Designing a minibinder against the UPF0145 protein VC_A0951

The binder covers a surface built mostly from beta strands on its target, the bacterial UPF0145 protein VC_A0951. A tyrosine and several aliphatic residues occupy one region, acidic residues and serines lie further along, and beyond them are methionines and a phenylalanine. The binder is a 74-residue minibinder that lays two helices across this surface. Every structure here is predicted, and every outcome comes from scoring a modelled interface, with nothing measured.

Target sequence: MIVTTTPNIEGKRIVRYCGVIAGEAILGANIFKDLSAGIRDIVGGRSGTYERELEKARAIALEELQQHAVALGANAVVGIDLDYETFGKANGMLMVSVSGTAVVVE

Starting binder: NNFAQLGAALAKNIAEVTAKYTRLLHAAGSEAGAEEVSREFQRKQKADRKRLLAEYDEAVEREMRRLGLYHHHQ

Backbone model:
């Protein structure tokens, strides 16, 4: 699966636009662990750095995005955009989202 | 409990936002302007996620007040 921030892949032609997709992970959502399996909760590790947990959140969101792309029959995701949104009491939770457009390239 | 329901509703609503924009772009196919339409839908999807997080926060706050679980010092 090719993933890129650019709207196209050099040397390839987009032959189908399959859909706008996203993957999400939440950092610090320990009190709300009943969120569905579609949004994974990453319990803030007391043994790790915040940056390591953020890397895990990004990796989970990207993996979920790619799973959505595969389900649509895509072989690439273009226009990758990474978003961070704080929410919850005292902005103690962070949603990490990766979005993009699933496509078929030749 | 109601907090579990609020969390499940957020997850469901976010999944529905993704499915909405997948359906809309899929219907457009490979038509001219699909790149611009996909960026527009990506922006709308982002705005919808932000709105859902704010609605979740308000719903949780309402439920905490209803149950008397206010824990801020005042």
């Amino acid at each position: 699966m090719i993933v890129t921030t650019t709207p196209n892949i050099e040397g390839k032609r987009i032959v189908r636009y399959c859909g706008v997709i996203a993957g999400e992970a939440i950092l610090g959502a320990n009190i709300f662990k009943d969120l569905s399996a579609g949004i994974r909760d990453i319990v803030g590790g007391r043994s790790g750095t915040y940056e390591r947990e953020l890397e895990k959140a990004r990796a989970i969101a990207l993996e979920e995005l790619q799973q959505h792309a595969v389900a649509l029959g895509a072989n690439a995701v273009v226009g990758i955009d990474l978003d961070y949104e704080t929410f919850g009491k005292a902005n103690g939770m962070l949603m990490v989202s990766v979005s993009g457009t699933a496509v078929v390239v030749e | 409990n109601n907090f579990a329901q609020l969390g499940a509703a957020l997850a469901k609503n976010i999944a529905e936002v993704t499915a909405k924009y997948t359906r809309l772009l899929h219907a457009a196919g490979s038509e001219a302007g699909a790149e611009e339409v996909s960026r527009e839908f990506q922006r709308k999807q982002k705005a919808d996620r932000k709105r859902l997080l704010a609605e979740y926060d308000e719903a949780v706050e309402r439920e905490m007040r209803r149950l008397g679980l206010y824990h801020h010092h005042q």

Each candidate is made from the running best, initially the starting binder, and is compared with it. Edits carry forward only when a candidate comes out ahead.

The first candidate has leucine in place of Ala8, in the first helix, and tyrosine in place of Gly29, in the connecting loop. The original residues only graze the target's Asp34 and Tyr17, respectively. The candidate scores far below the start and cannot be placed reliably on the target. Either site may lack room for a large side chain, or the loop may need glycine's flexibility.

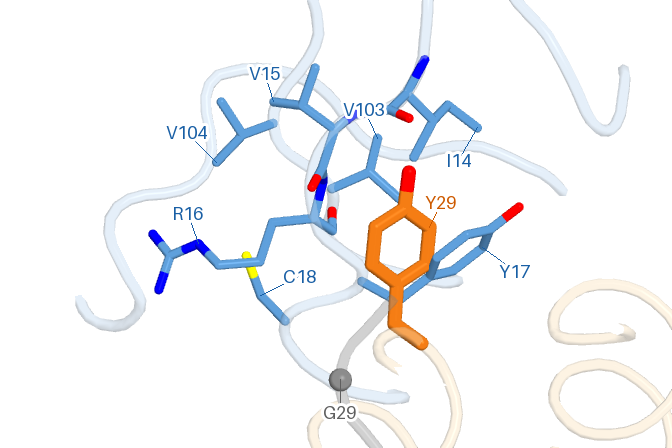
Tyrosine (orange) in place of Gly29 (gray), laid onto the earlier pose, with target residues including Val15, Arg16 and Tyr17 in blue. Throughout, dashed lines are the polar contacts of just the one model drawn; the discussion ignores those that don't recur across predictions.

The next candidate puts lysine in place of Leu53, a second-helix residue that rests against the target's Glu85, Phe87 and Met95. Predicted affinity is much lower, and no dependable binding position emerges. Although Glu85 offers an opposite charge, burying lysine's charged tip beside phenylalanine and methionine probably costs more than that pairing could repay.

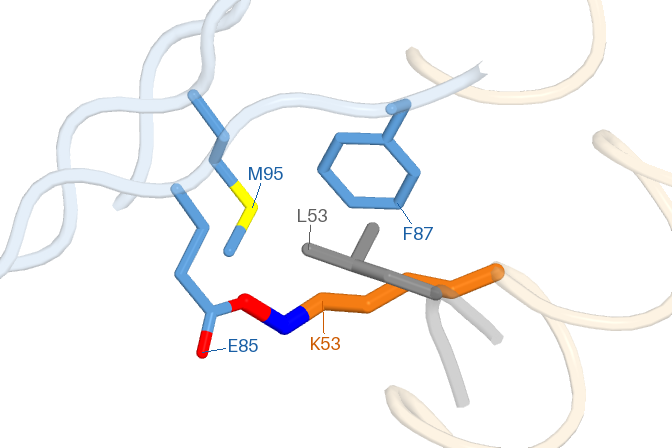
Lysine in place of Leu53, beside the target's Glu85, Phe87 and Met95.

Tyrosine in place of Gln42 changes a second-helix residue that packs against the target's Val20 and Ser99 and hydrogen-bonds to Ser99 and the Gly79 backbone. This candidate comes out far behind in the prediction, with its placement uncertain. A rigid ring probably cannot fit where the slender glutamine makes those bonds.

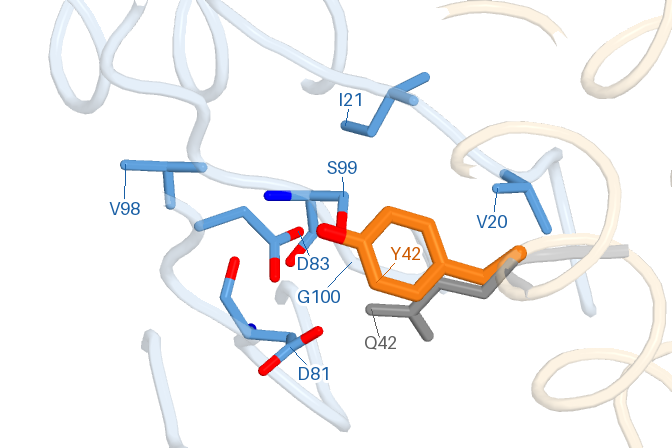
Tyrosine in place of Gln42, laid onto the earlier pose near the target's Val20, Asp81 and Ser99.

Leucine in place of Asn2 alters the beginning of the first helix, where asparagine has no lasting contact with the target. The candidate scores far above the start and becomes the running best. Leu2 makes no lasting contact either, but the binder shifts: its Phe3, Leu6 and Leu10 now meet the target's Ile26, Phe87 and Met95, respectively, while its Tyr21, Thr22 and Ser38 give up some packing. Leucine favors helices more than asparagine does and may steady this end, though the contacts alone do not explain the shift.

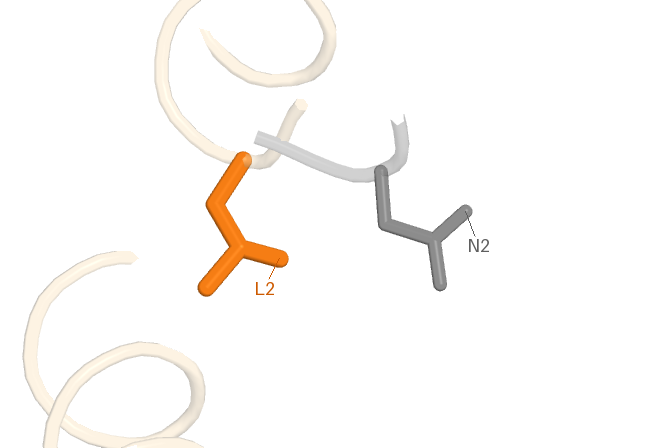
Leucine in place of Asn2, with the old binder laid onto the new pose and no target residue close enough to draw.

With Leu2 retained, a candidate takes glutamine in place of Glu40 and tyrosine in place of Gln45, both in the second helix. Glu40 has no regular partner on the target, and Gln45 just brushes the target's Ala22. Predicted affinity is higher, so both edits join the running best. Gln40 stays out of contact, whereas Tyr45 lies against the target's Ala22, Glu24, Ser97 and Ser99 and hydrogen-bonds to Glu24, which loses a salt bridge to the binder's Arg49. A ring filling the space above small side chains is the likely benefit, although the edits are not tested separately.

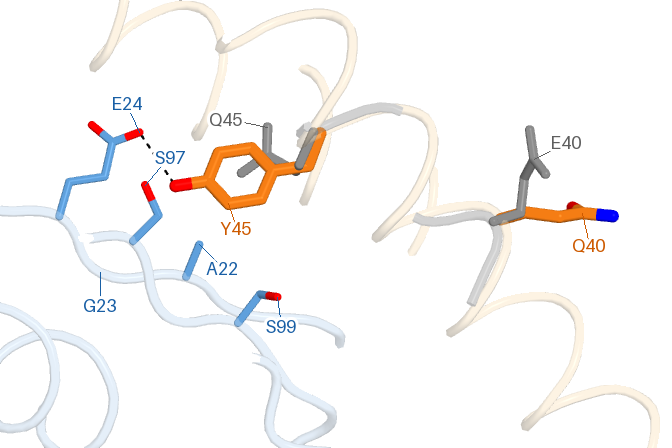
Tyrosine in place of Gln45 and glutamine in place of Glu40, with the target's Ala22, Glu24, Ser97 and Ser99.

Alanine in place of Leu25 comes together with tyrosine in place of Lys46. Leu25, in the first helix, sits on the target's Tyr17, Gly19 and Thr101, while Lys46, in the second, forms a salt bridge with the target's Asp83. The pair scores below the running best. Ala25 falls out of contact, while Tyr46 packs against the target's Asp81, Asp83 and Ser97 and hydrogen-bonds to Ser99 and the Asp81 backbone. These additions apparently fail to repay the lost leucine packing, the lost charge pairing, or both.

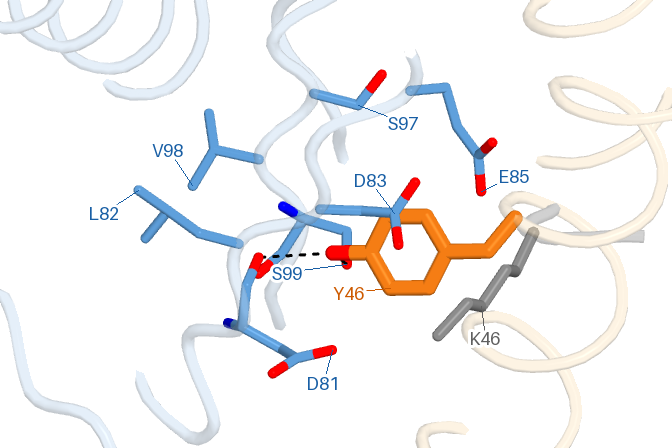
Tyrosine in place of Lys46, near the target's Asp81, Asp83, Ser97 and Ser99.

Another candidate has asparagine in place of Ile14 and glutamine in place of Arg49. The first-helix isoleucine leans on the target's Glu24. The second-helix arginine forms salt bridges with the target's Asp83 and Glu85, packs against Met95 and Ser97, and hydrogen-bonds to that serine. Predicted affinity is about unchanged. Asn14 hydrogen-bonds to the target's Glu24 and Ala22 backbone, and Gln49 keeps the methionine contact and the serine bond. Either the arginine's salt bridges add little, or the new bonds offset their loss.

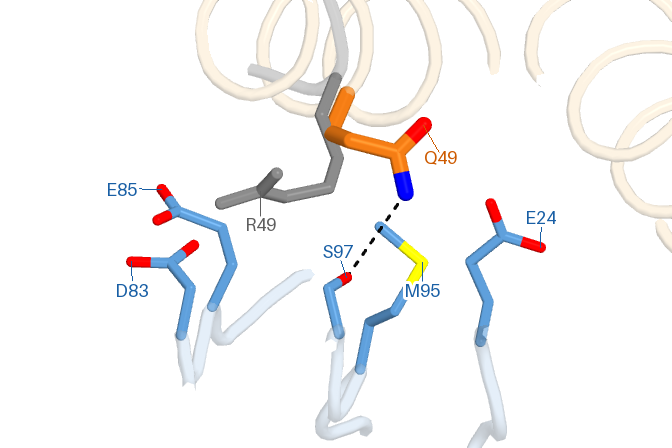
Glutamine in place of Arg49, with the target's Asp83, Glu85, Met95 and Ser97.

Glutamine in place of Arg49 appears again, now with serine in place of Ala34, a second-helix residue set against the target's Tyr17. This combination falls far behind in the prediction and has no reliable placement. Since Gln49 is tolerated in the previous candidate, suspicion falls on serine, whose hydroxyl may suit a close nonpolar contact poorly. However, Asn14 could have masked a cost of Gln49 there.

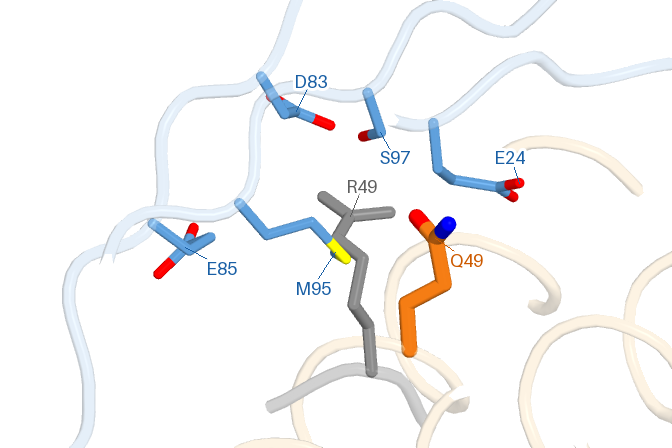
Glutamine in place of Arg49, near the target's Glu24, Asp83, Glu85 and Ser97.

The second helix next receives asparagine in place of Glu35 and valine in place of Phe41. Glu35 touches the target's Pro7, and Phe41 covers the target's Val20, Ile21 and Ser99. The candidate scores far below the running best, and its position on the target is unresolved. Valine probably cannot fill the ring's space, and both new residues are relatively poor helix formers, so either could contribute.

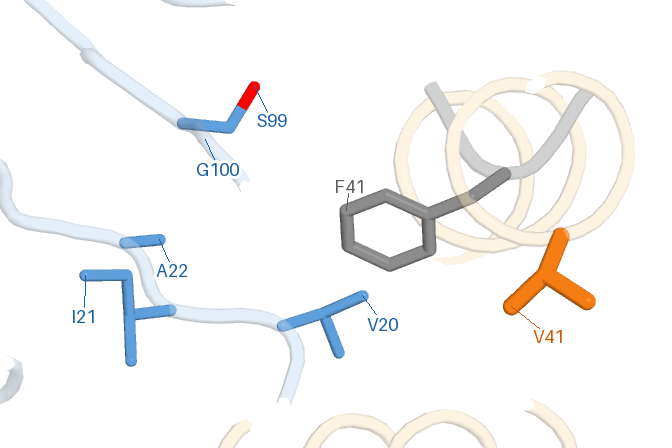
Valine in place of Phe41, facing the target's Val20, Ile21 and Ser99.

Aspartate in place of Asn1 and leucine in place of Gly7 change the binder's amino-terminal end, where neither original residue holds a target contact. The candidate scores about level with the running best. Asp1 remains free and Leu7 only skims the target's Ile26, probably too lightly to matter.

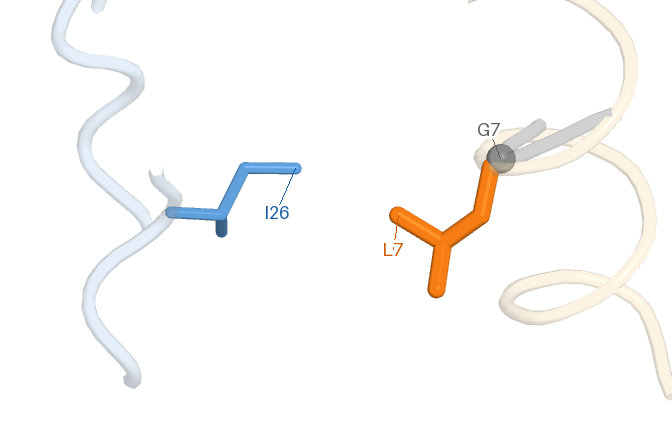
Leucine in place of Gly7, near the target's Ile26.

Glutamate in place of Lys50 reverses the charge of a second-helix residue lying against the target's Glu85. Predicted affinity hardly moves. The edit brings like charges close together, so the contacts do not explain this tolerance, though surrounding water may soften the repulsion.

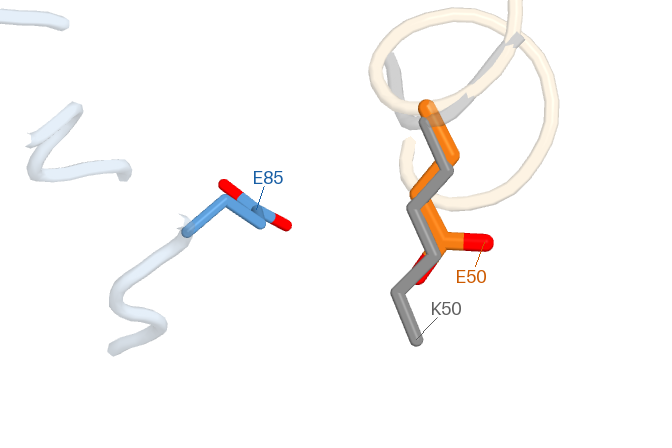
Glutamate in place of Lys50, beside the target's Glu85.

Glutamine in place of Glu35 removes a charge where the binder meets the target's loop residue Pro7. The prediction is roughly a tie. Gln35 keeps the proline contact, which suggests that this packing does not depend on a negative charge.

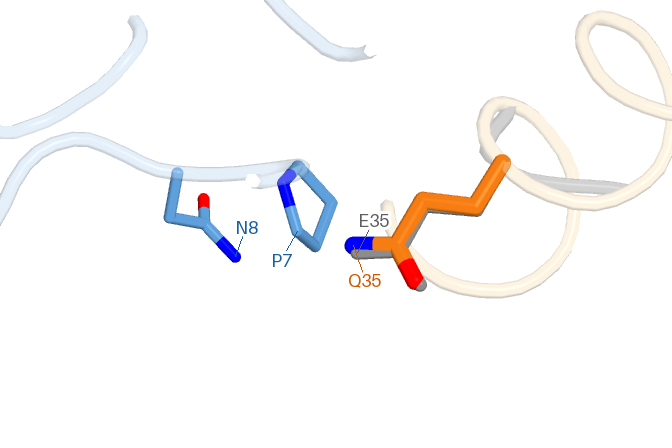
Glutamine in place of Glu35, with the target's Pro7 and Asn8.

Asparagine in place of Ser38 enlarges a second-helix residue that hydrogen-bonds to the target's Thr101. This candidate scores about the same as the running best. Asn38 retains that bond and adds another to the target's Gly79 backbone. A new hydrogen bond often just replaces one made with water, which may be why nothing is gained.

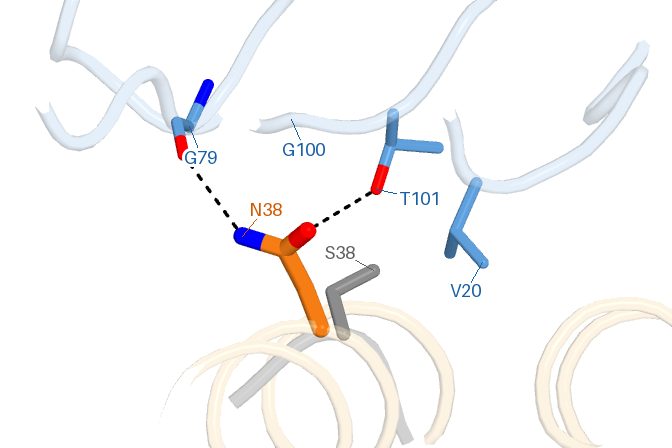
Asparagine in place of Ser38, near the target's Gly79 and Thr101.

The next candidate has threonine in place of Glu31, which rests on the target's Tyr17, and arginine in place of Phe41, the ring over the target's Val20, Ile21 and Ser99. Predicted affinity is far lower. Thr31 only grazes the target's Ile14 and Tyr17, and Arg41 scarcely reaches Val20. The binder shifts, and its Phe3 and Leu6 lose their packing. A charged group plausibly suits the nonpolar patch badly, though the threonine may share the blame.

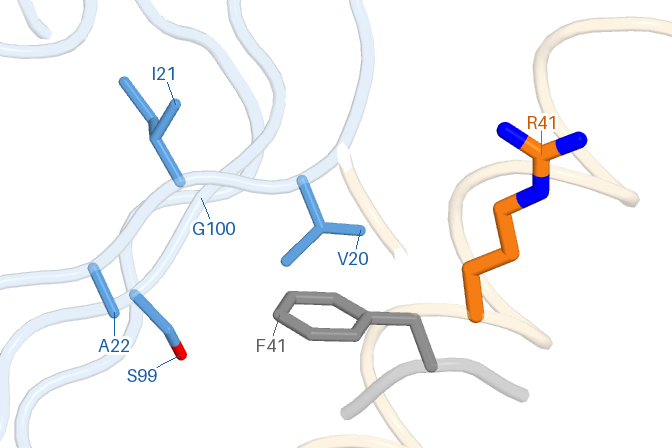
Arginine in place of Phe41, with the target's Val20, Ile21 and Ser99.

Methionine in place of Ile14 is paired with isoleucine in place of Leu53. The old residue at 14 touches the target's Glu24, and the one at 53 meets its Glu85, Phe87 and Met95. The candidate comes out about even in the prediction. Met14 spreads across the target's Ala22, Gly23 and Glu24, while Ile53 keeps only Phe87. Gains and losses may cancel, but the contrast with lysine suggests that position 53 needs nonpolar character more than an exact shape.

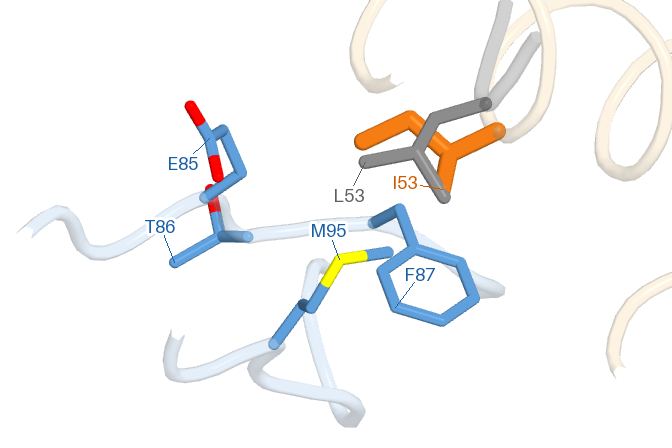
Isoleucine in place of Leu53, beside the target's Glu85, Phe87 and Met95.

Alanine in place of Phe41 removes the ring from the target's Val20, Ile21 and Ser99, while glutamate in place of Asp57 lengthens a second-helix residue hydrogen-bonded to the target's Gly88 backbone. Together they score far below the running best. Glu57 keeps that bond and adds packing against the target's Phe87 and Gly88, but Ala41 hardly meets Val20, and the binder shifts, losing packing by its Phe3 and Leu6. Losing Phe41 is the likeliest cause, since every replacement fares badly, although each comes with a second edit.

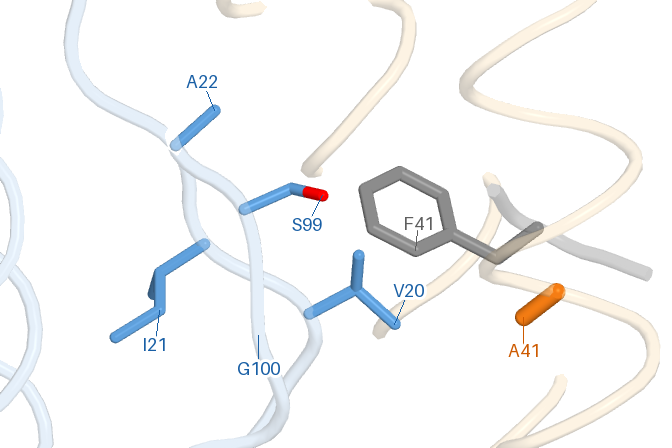
Alanine in place of Phe41, opposite the target's Val20, Ile21 and Ser99.

Alanine in place of Leu10 trims a first-helix residue that presses on the target's Met95. There is little change in predicted affinity. Ala10 leaves the methionine and merely brushes the target's Glu24. The leucine seems dispensable, perhaps because the second helix also covers that methionine.

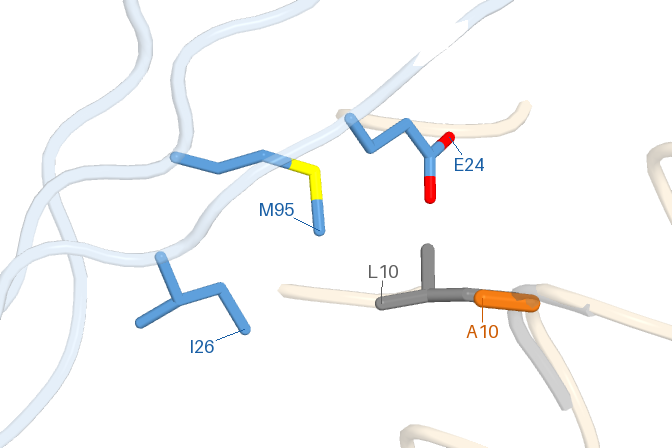
Alanine in place of Leu10, with the target's Glu24, Ile26 and Met95.

Phenylalanine in place of Leu25 puts a ring where leucine meets the target's Tyr17, Gly19 and Thr101. The candidate comes out far behind in the prediction. Phe25 still reaches Tyr17 and Thr101, but the binder's His26 loses its bond to the Tyr17 backbone, and its Glu31 and Ala34 no longer pack against that tyrosine. The larger side chain probably wedges its neighbors away from the target.

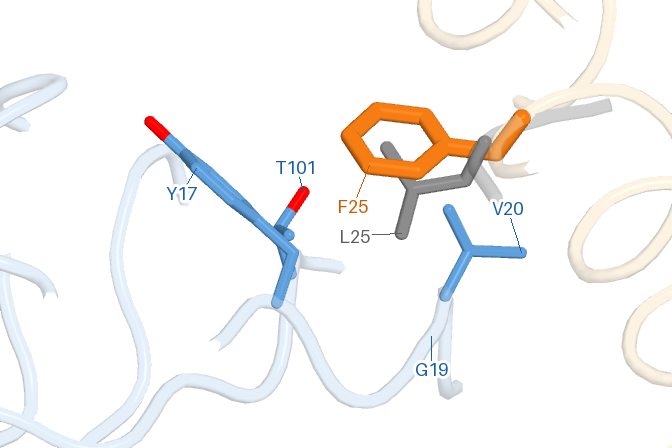
Phenylalanine in place of Leu25, near the target's Tyr17, Gly19 and Thr101.

Tyrosine in place of Thr18 accompanies tyrosine in place of Leu25. The first-helix threonine lies on the target's Val20 and Ile21, and the leucine on its Tyr17, Gly19 and Thr101. Predicted affinity is much lower. Tyr18 packs against the target's Ile21, Ala22 and His68 and hydrogen-bonds to the Ala22 backbone, but Tyr25 only skims the target's Val20. The binder moves, and its Phe3 and Leu6 lose their packing. Excess bulk at 25 would fit the phenylalanine result, though Tyr18 may also drive the shift.

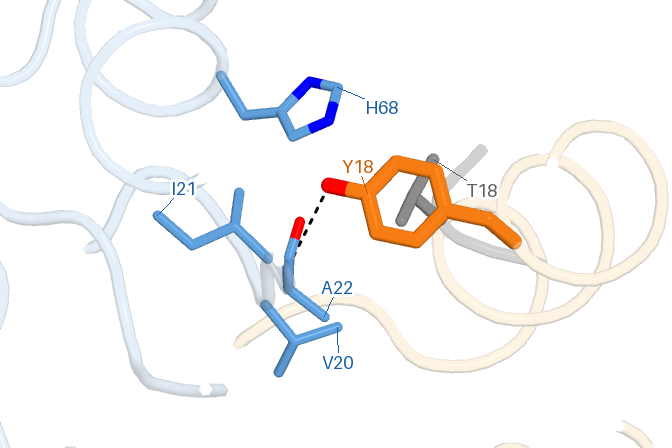
Tyrosine in place of Thr18, with the old binder laid onto the new pose near the target's Val20, Ile21, Ala22 and His68.

The best design overall is the fifth candidate, with leucine in place of Asn2, glutamine in place of Glu40 and tyrosine in place of Gln45. It scores far above the start, and its interface is predicted with confidence.

Final binder: NLFAQLGAALAKNIAEVTAKYTRLLHAAGSEAGAEEVSRQFQRKYKADRKRLLAEYDEAVEREMRRLGLYHHHQ

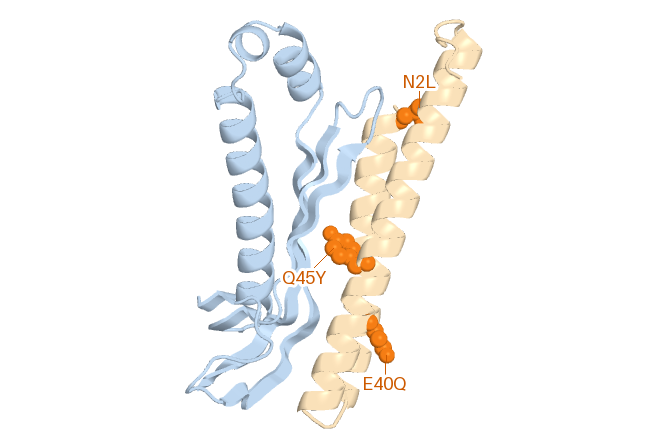
The final complex, with the target pale blue, the binder pale orange and the side chains that differ from the start as orange spheres.

The predictions favor a binder whose second helix matches the changing chemistry of the strands. That means Phe41 over the target's Val20 and Ile21, a slender hydrogen-bonding Gln42 by the target's Gly79 and Ser99, probably Tyr45 over the target's Ala22 and Glu24, and an aliphatic residue at 53 against the target's Phe87. Around the target's Tyr17, they favor a leucine-sized side chain at binder position 25 and probably alanine at 34. They also favor leucine at 2, which appears to help indirectly by seating the binder's Phe3 and Leu6.

Binder positions 10, 35, 38 and 50 each accept a single edit with little predicted effect, and extra hydrogen bonds bring no automatic gain. The changes to avoid, on these predictions, are lysine at 53, aromatic rings at 25 or 42 and, judging from paired edits, removing the ring at 41 or enlarging 8 and 29 together.